# Side-chain changes in a minibinder against riboflavin kinase

The target was riboflavin kinase from the Patescibacteria group: MKNKVKNLFVNQKSDNTWLSGEVIRGRGFAKKIKSPTLNFNNPKVLLGQREGVYACFLKINNKTYQGVLYYGPRLILKEKKNIIEIFVFDFNREIYGETVFFRLAGFIREPKNFSDFISLQKQLKQDCSEAIKTLESTKQ

The starting design was a 76-residue minibinder: ELDKLLKNLKKAEKEGDDDGIKKALRDIAKYLKKNPDPEKRKKVVKVVNEFLRKTRSLTHEFYVMDFAEELGFSAD

This is the structural model for those sequences.
């Protein structure tokens, strides 16, 4: 049986690291196809943060969720500016234009490109598993 | 036809069109399910892997995960 500890008291300084952003659509015809991740209009809220994949908490309409956050460049448009993308566990609502809050809870890994989708599958499954472990041991 | 679908993926990639990328991957998966040809499957795997090598987007990565699951690809 999984033992989850949600209400452990942590130091008060971690409660002051919640960040906010407005959820935007990705490029293209987002209205027809639901995006698996939340995209934000102001990645500068993480300026100076180490690029990579993080475990994170989110607050959406006063409910707390867990997720995996990517902070770094997309590279596809030769664009080197960092973006913020969050995959939210157990969440499949469209919330474009809404403001959500998120808090980083632990660094998982550096950014990387994948050579094939089999290695991608392994890594993303590992990322989600590591995020869950980190979040279960961290007070929201 | 497969070549057109693969061209749609490459075009969406060049334009940074996230919805176009997702649609192209779904259309390719649908085509391969209807046309279980090993050579066409190899061709698709090669093109999708080329796309993966160019992106660091978590959004694109989950699109490819959905594509792989739809076709029954799995990591051992």
């Amino acid at each position: 049986m999984k033992n989850k500890v949600k209400n452990l008291f942590v130091n008060q300084k971690s409660d002051n690291t919640w960040l906010s952003g407005e959820v935007i659509r990705g490029r293209g015809f987002a209205k027809k196809i639901k995006s698996p991740t939340l995209n934000f209009n102001n990645p500068k809220v993480l300026l100076g943060q180490r690029e990579g994949v993080y475990a994170c908490f989110l607050k959406i309409n006063n409910k707390t969720y867990q997720g995996v956050l990517y902070y770094g460049p997309r590279l596809i448009l030769k664009e080197k500016k960092n973006i913020i993308e969050i995959f939210v566990f157990d969440f499949n609502r469209e919330i474009y234009g809404e403001t959500v809050f998120f808090r980083l809870a632990g660094f998982i890994r550096e950014p990387k490109n994948f050579s094939d989708f089999i290695s991608l599958q392994k890594q993303l499954k590992q990322d989600c598993s590591e995020a869950i472990k980190t979040l279960e041991s961290t007070k929201q | 036809e497969l070549d057109k679908l693969l061209k749609n993926l490459k075009k969406a990639e060049k334009e940074g069109d996230d919805d176009g990328i997702k649609k192209a991957l779904r259309d390719i998966a649908k085509y391969l399910k209807k046309n279980p040809d090993p050579e066409k499957r190899k061709k698709v795997v090669k093109v999708v892997n080329e796309f993966l090598r160019k992106t660091r987007s978590l959004t694109h990565e989950f699109y490819v995960m959905d594509f792989a699951e739809e076709l029954g690809f799995s990591a051992d």

The site on the target comprised loops around R27, R74 and N113, strands carrying T37, Y70, E85 and F87, and a helix presenting F117, L120, Q121 and L124. All structures and outcomes came from computation rather than experiment. Each variant carried several swaps, always in the binder, and was compared with the incumbent, the best design up to that point.

## The loop between binder helices 3 and 4, and its flanks

The first variant combined E to A at position 15 with S to G at position 57. E15 had only grazed the target, whereas S57 hydrogen-bonded to target E85. This form was predicted to perform worse than the incumbent. Glycine lost that bond, which, with the extra flexibility it gives a loop, may explain the decline.

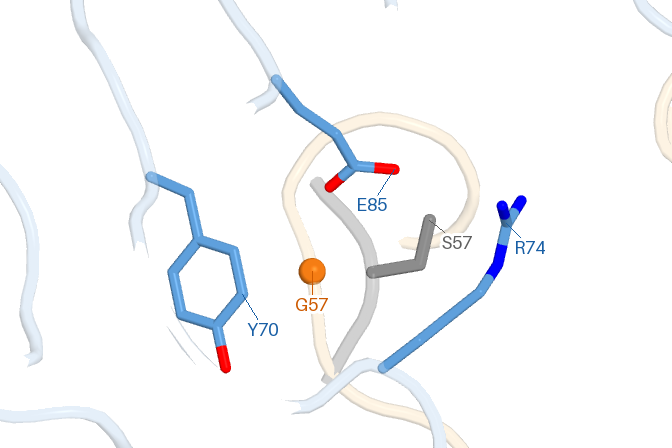
S to G at position 57 beside target Y70, R74 and E85, with the old side chain gray, the new orange and target residues blue. Dashes in these pictures mark polar contacts in a single prediction; the description keeps to bonds found in a majority of the models.

E to P at position 13, which had brushed target I76, came with S to A at position 57, the partner of target E85. The prediction was greatly reduced binding. The proline packed against target I76 and the alanine against target R74. Either the missing hydroxyl or proline's disruption of helix 1 could have been responsible.

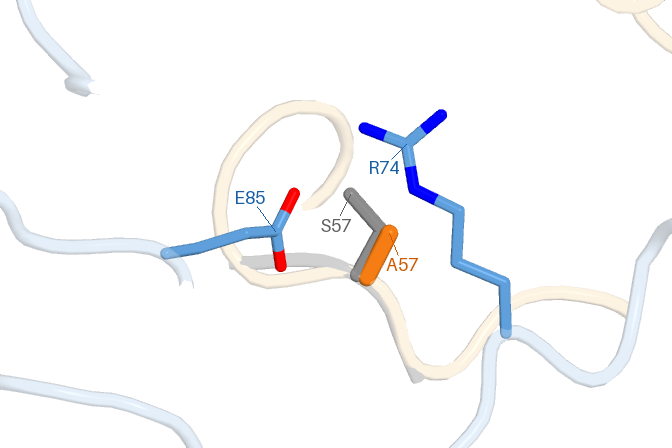
S to A at position 57, with target R74 and E85.

E to A at position 13 and F to K at position 51 changed two residues that skimmed target I76. So edited, the binder was expected to bind far less strongly. Both contacts stayed marginal, but binder R53, T55 and R56 lost backbone hydrogen bonds to the target, suggesting an indirect disturbance of the loop.

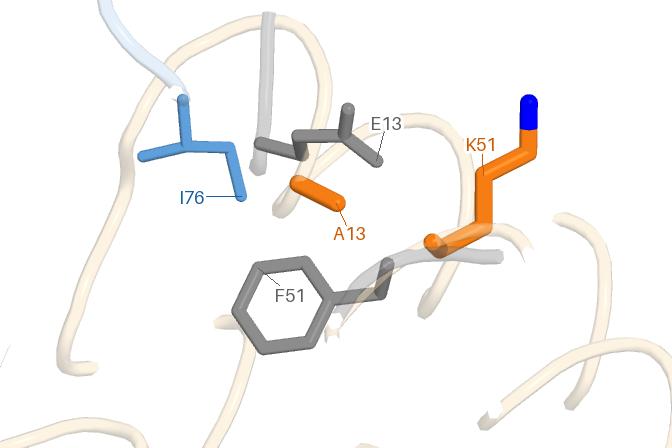
E to A at position 13 and F to K at position 51, with target I76.

Another variant made K to L at position 22, F to Q at 51, R to F at 56 and A to L at 75. The best connected of these, R56, had hydrogen-bonded to target N113 and paired backbones with target R74. With these swaps, the modelled complex was much weaker. Both leucines kept contact, but F56 lost the arginine's bonds and packing, plausibly the main cost.

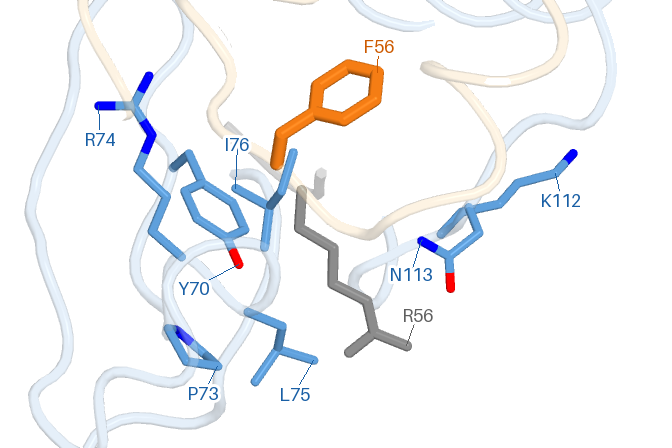
R to F at position 56, with target R74, K112 and N113.

L to N at position 52, S to W at 57, T to K at 59 and M to Y at 65 came together. L52 and M65 had rested on the target helix, while S57 and T59 bonded to target E85. This form was predicted to perform far worse than the incumbent. No reliable pose emerged, so contacts could not explain the result.

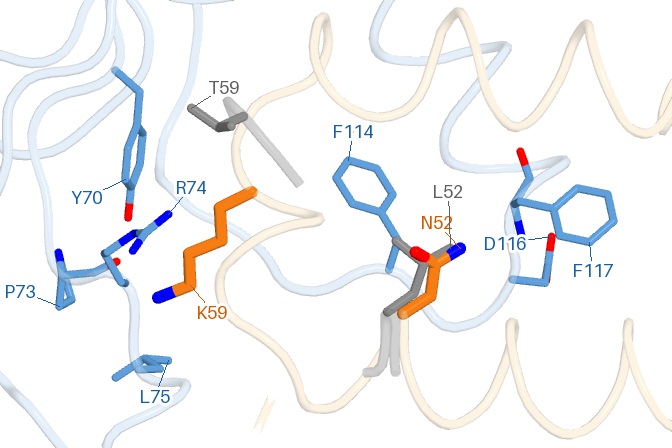
T to K at position 59 and L to N at position 52, overlaid on the incumbent's pose near target Y70, R74 and F117.

Next came D to T at positions 17 and 19, L to H at 52 and L to I at 58. The aspartates had faced the target's R27 loop, L52 its helix and L58 its strands. The prediction was reduced binding. Although H52 gained contacts, T19 lost a backbone bond to target R27 and I58 no longer reached target T37, losses that may have outweighed the gain.

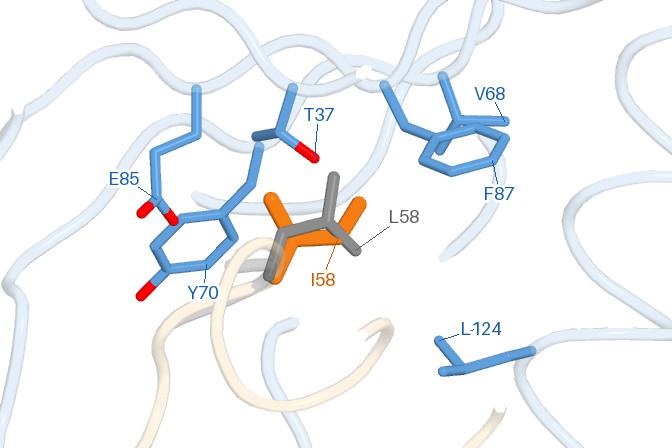
L to I at position 58, with target T37, Y70 and E85.

G to D at position 16, a marginal contact, accompanied R to N at position 56, which had bridged target R74 and N113. The edited binder was expected to bind less strongly. D16 formed salt bridges with target R27 and R74, but N56 merely packed against target Y70. The new charge pairs apparently did not repay the lost loop bonds.

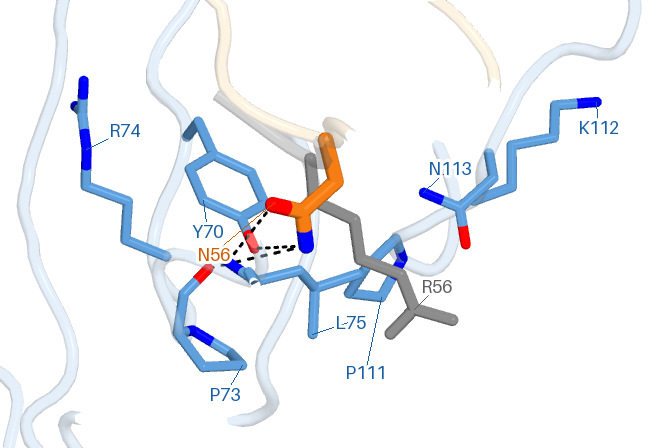
R to N at position 56, with target Y70, R74 and N113.

R to K at position 56 and S to A at position 57 altered the partners of target N113 and E85. Once both were introduced, the computed complex was much weaker. Lysine kept the backbone pairing with target R74, but both side-chain hydrogen bonds disappeared. This again implicated the serine hydroxyl, without isolating it.

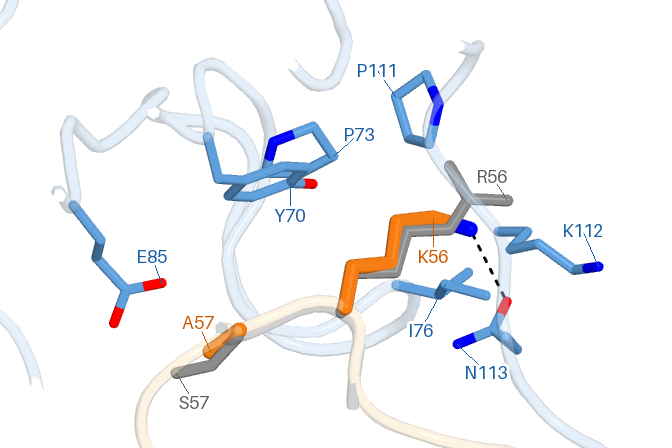
R to K at position 56 and S to A at position 57, with target Y70, E85 and N113.

## Binder helices 2 and 3 against the target loops

D to W at position 18 was paired with R to S at position 53. D18 had formed a salt bridge with target R74, and R53 had bonded to target N113, F114 and S115. Predicted performance fell far below the incumbent's. Tryptophan packed broadly but could not pair charges, and serine kept only the bond to target F114. Added bulk seemed a poor substitute for these polar contacts.

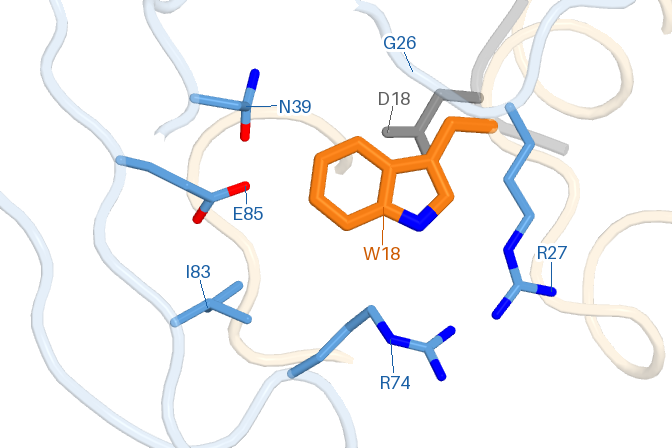
D to W at position 18, with target R27, N39, R74 and E85.

K to I at position 23, barely reaching target I33, came with R to G at position 53, beside the target's N113 loop. The prediction was essentially unchanged binding. Isoleucine settled against target I33, and glycine kept the backbone bonds to target N113 and F114, suggesting that position 53 worked mainly through its backbone.

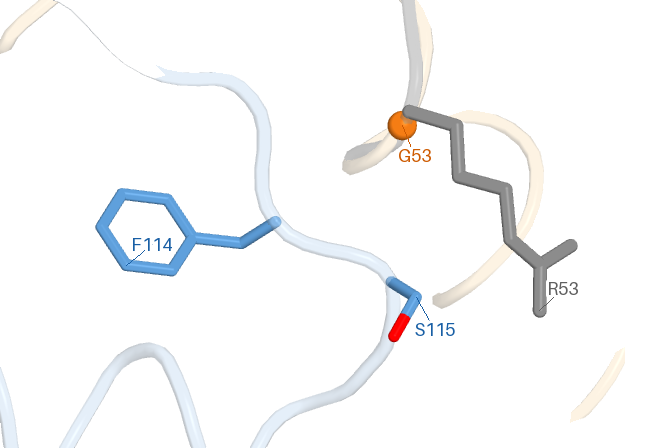
R to G at position 53, with target F114 and S115.

## The target helix and neighbouring strands

N to H at position 49 and M to L at position 65 followed. N49 had touched target D116 and bonded to the backbone of target F117, while M65 lay across target L120, Q121 and L124. This binder was expected to bind more strongly and became the incumbent. Histidine kept the bond and added packing against target F117, as did binder F67, while leucine retained target Q121 and L124. Better coverage of the aromatic ring may have helped, though neither swap was tested alone.

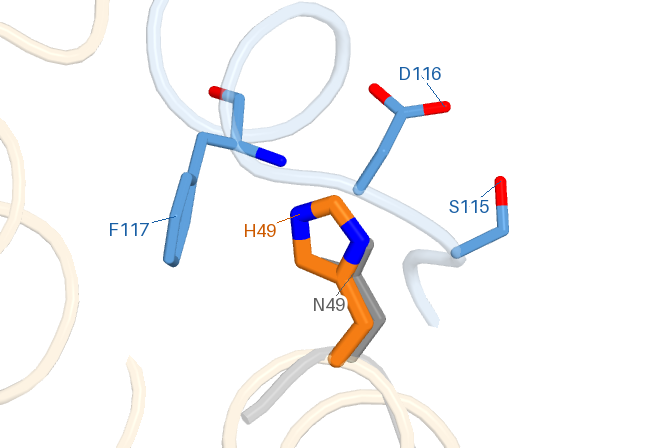
N to H at position 49, with target S115, D116 and F117.

The next variant made K to V at position 54, T to W at 55, L to Q at 58 and E to Y at 61. K54 had been marginal, but T55 touched target I76, L58 the strands, and E61 target F114 and L120. With these swaps, the modelled complex was much weaker. No dependable pose was found, leaving crowding by the aromatic rings and loss of leucine packing as conjectures.

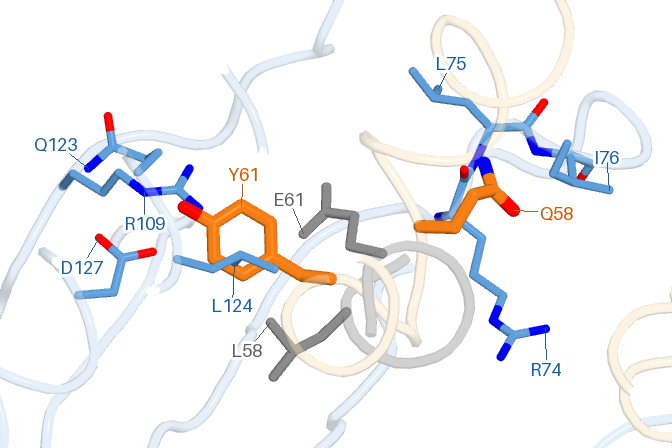
L to Q at position 58 and E to Y at position 61, overlaid on the incumbent's pose near target R74, R109 and L124.

D to L at the peripheral position 17 joined R to L at 53, R to F at 56 and T to R at 59. The arginines had held the target's loops, and T59 had bonded to target T37 and E85. This form was predicted to perform far worse than the incumbent. Positions 53, 56 and 59 all lost their hydrogen bonds, probably more than the remaining packing could offset.

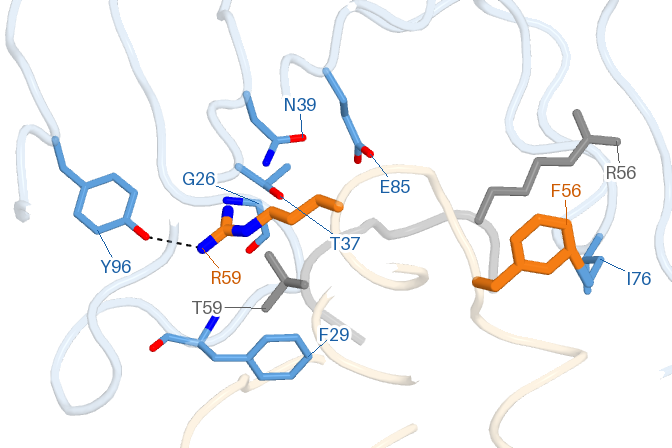
R to F at position 56 and T to R at position 59 near target T37, I76 and E85, with the incumbent overlaid on the new pose.

E to S at position 13 and F to Y at position 67 changed residues resting on target I76 and F117, respectively. The prediction was reduced binding. Serine barely reached its partner, and tyrosine held no steady contact. A hydroxyl may have suited that nonpolar patch poorly, although either swap could have contributed.

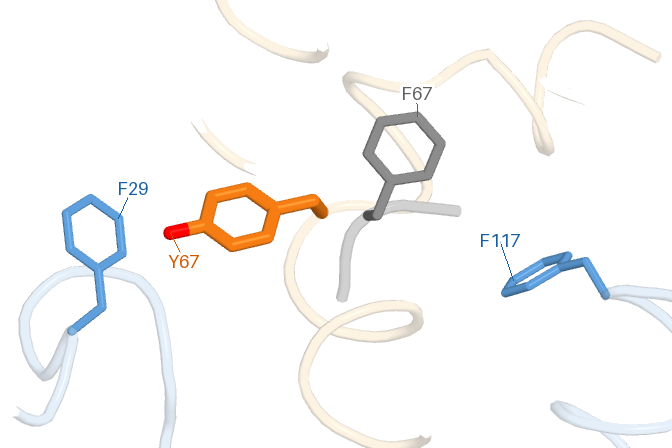
F to Y at position 67, with target F29 and F117.

## The target's R74 loop and binder helix 4

D to E at position 18, the partner of target R74, came with R to M at position 53, which bonded to the target's N113 loop. The edited binder was expected to bind about as strongly, and neither swap was kept. Glutamate preserved the salt bridge and methionine the backbone bonds, apparently the features that mattered.

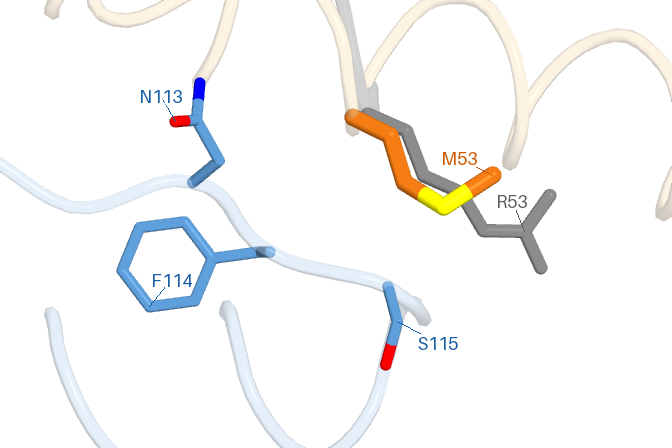
R to M at position 53, with target N113, F114 and S115.

R to Q at position 56, between target R74 and N113, accompanied F to L at position 73, against target F117. With both introduced, the computed complex was little different, and the incumbent stayed. Leucine retained the packing, while glutamine kept the backbone pairing with target R74 and bonded to target Y70, perhaps offsetting the lost bond to target N113.

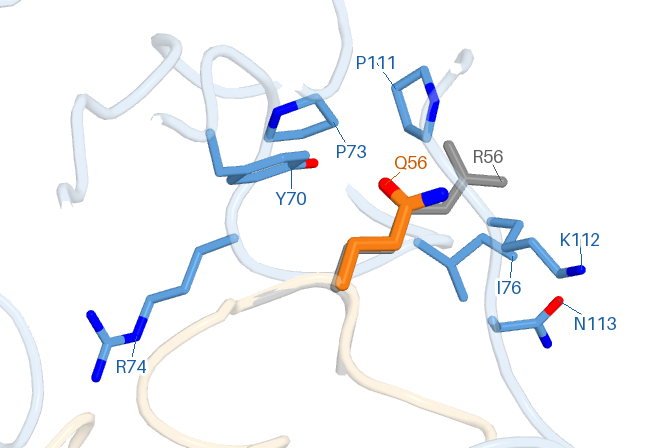
R to Q at position 56, with target Y70, R74 and N113.

F to I at position 62 was combined with S to A at position 74. F62 had contacted target P36, F87 and L124, whereas S74 only skirted the target helix. This form was predicted to outperform the incumbent and replaced it. Isoleucine retained target P36 and F87, alanine reached target F117, and binder K54 and T55 gained bonds to the backbone of the target's R74 loop. The smaller residues may have allowed closer seating.

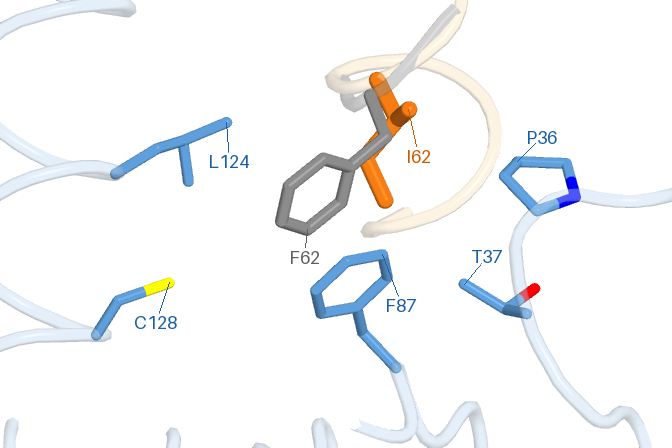
F to I at position 62, with target P36, F87 and L124.

R to T at position 56 came with H to Q at 60, E to Q at 61 and D to Q at 76. R56 and H60 had bonded to target R74, E61 lay against target F114 and L120, and D76 had no steady partner. The prediction was enhanced binding, and all four swaps were carried forward. T56 bonded to target Y70 and the backbone of target P73 and R74, and Q61 to the backbone of target K112, while Q60 and Q76 made only glancing contact. The new hydrogen bonds were a plausible cause, though no swap was isolated.

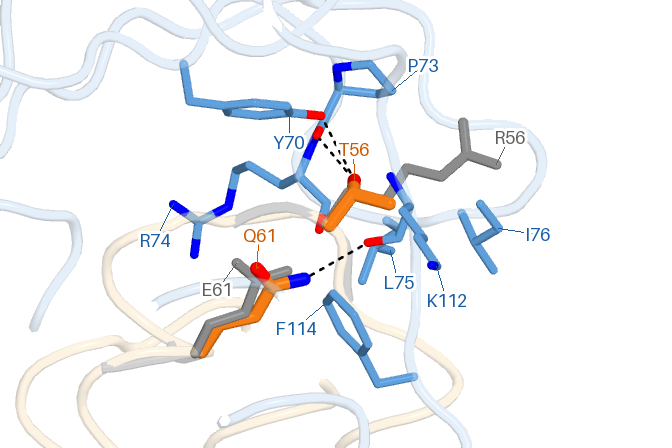
R to T at position 56 and E to Q at position 61, with target Y70, P73, R74 and K112.

D to S at position 19, K to E at 54, L to V at 65 and E to R at 69 changed residues touching target I33, I76, L124 and Q121, respectively. So edited, the binder was expected to bind less strongly. Serine gained a bond to target G28, but E54 lost contact, V65 left target L124, and R69 lost the bond to target Q121. Binder T55 and T56 also shed bonds, suggesting a loosened loop.

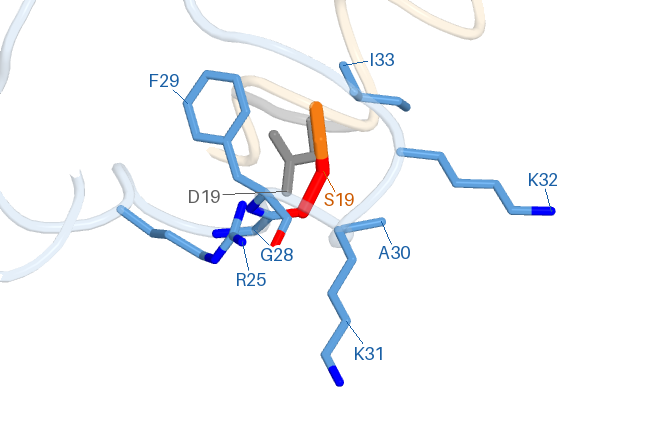
D to S at position 19, with target G28, F29 and I33.

## The interface as a whole

The best design, predicted to bind far better than the start, carried the new residues H49, T56, Q60, Q61, I62, L65, A74 and Q76: ELDKLLKNLKKAEKEGDDDGIKKALRDIAKYLKKNPDPEKRKKVVKVVHEFLRKTTSLTQQIYVLDFAEELGFAAQ

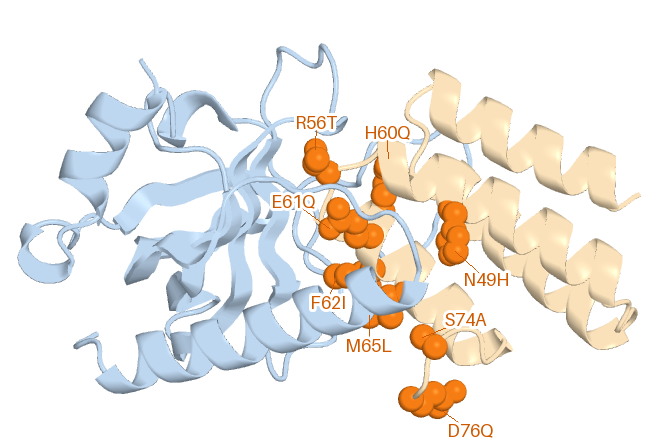
The final complex, with the target pale blue, the binder pale orange and side chains that differ from the start as orange spheres.

The predictions favored a binder anchored by positions 56 to 59. This meant a neutral polar side chain at 56 able to bond to target Y70, small hydroxyl residues at 57 and 59 for target E85, and leucine at 58 against the strands. They also favored an acid at 18 facing target R74 and glutamine at 61, while position 53 tolerated very different side chains provided its backbone bonds survived.

Along the target helix, the favored surface was largely nonpolar, with H49, L52, L65 and F67 covering the stretch from target D116 to L124, and I62 nearby on target P36 and F87. Because swaps always came in groups, each preference remained an inference. On that basis, the predictions argued against removing the hydroxyl at 57, placing aromatics at 18 or 55 to 57, and putting long basic side chains at 59.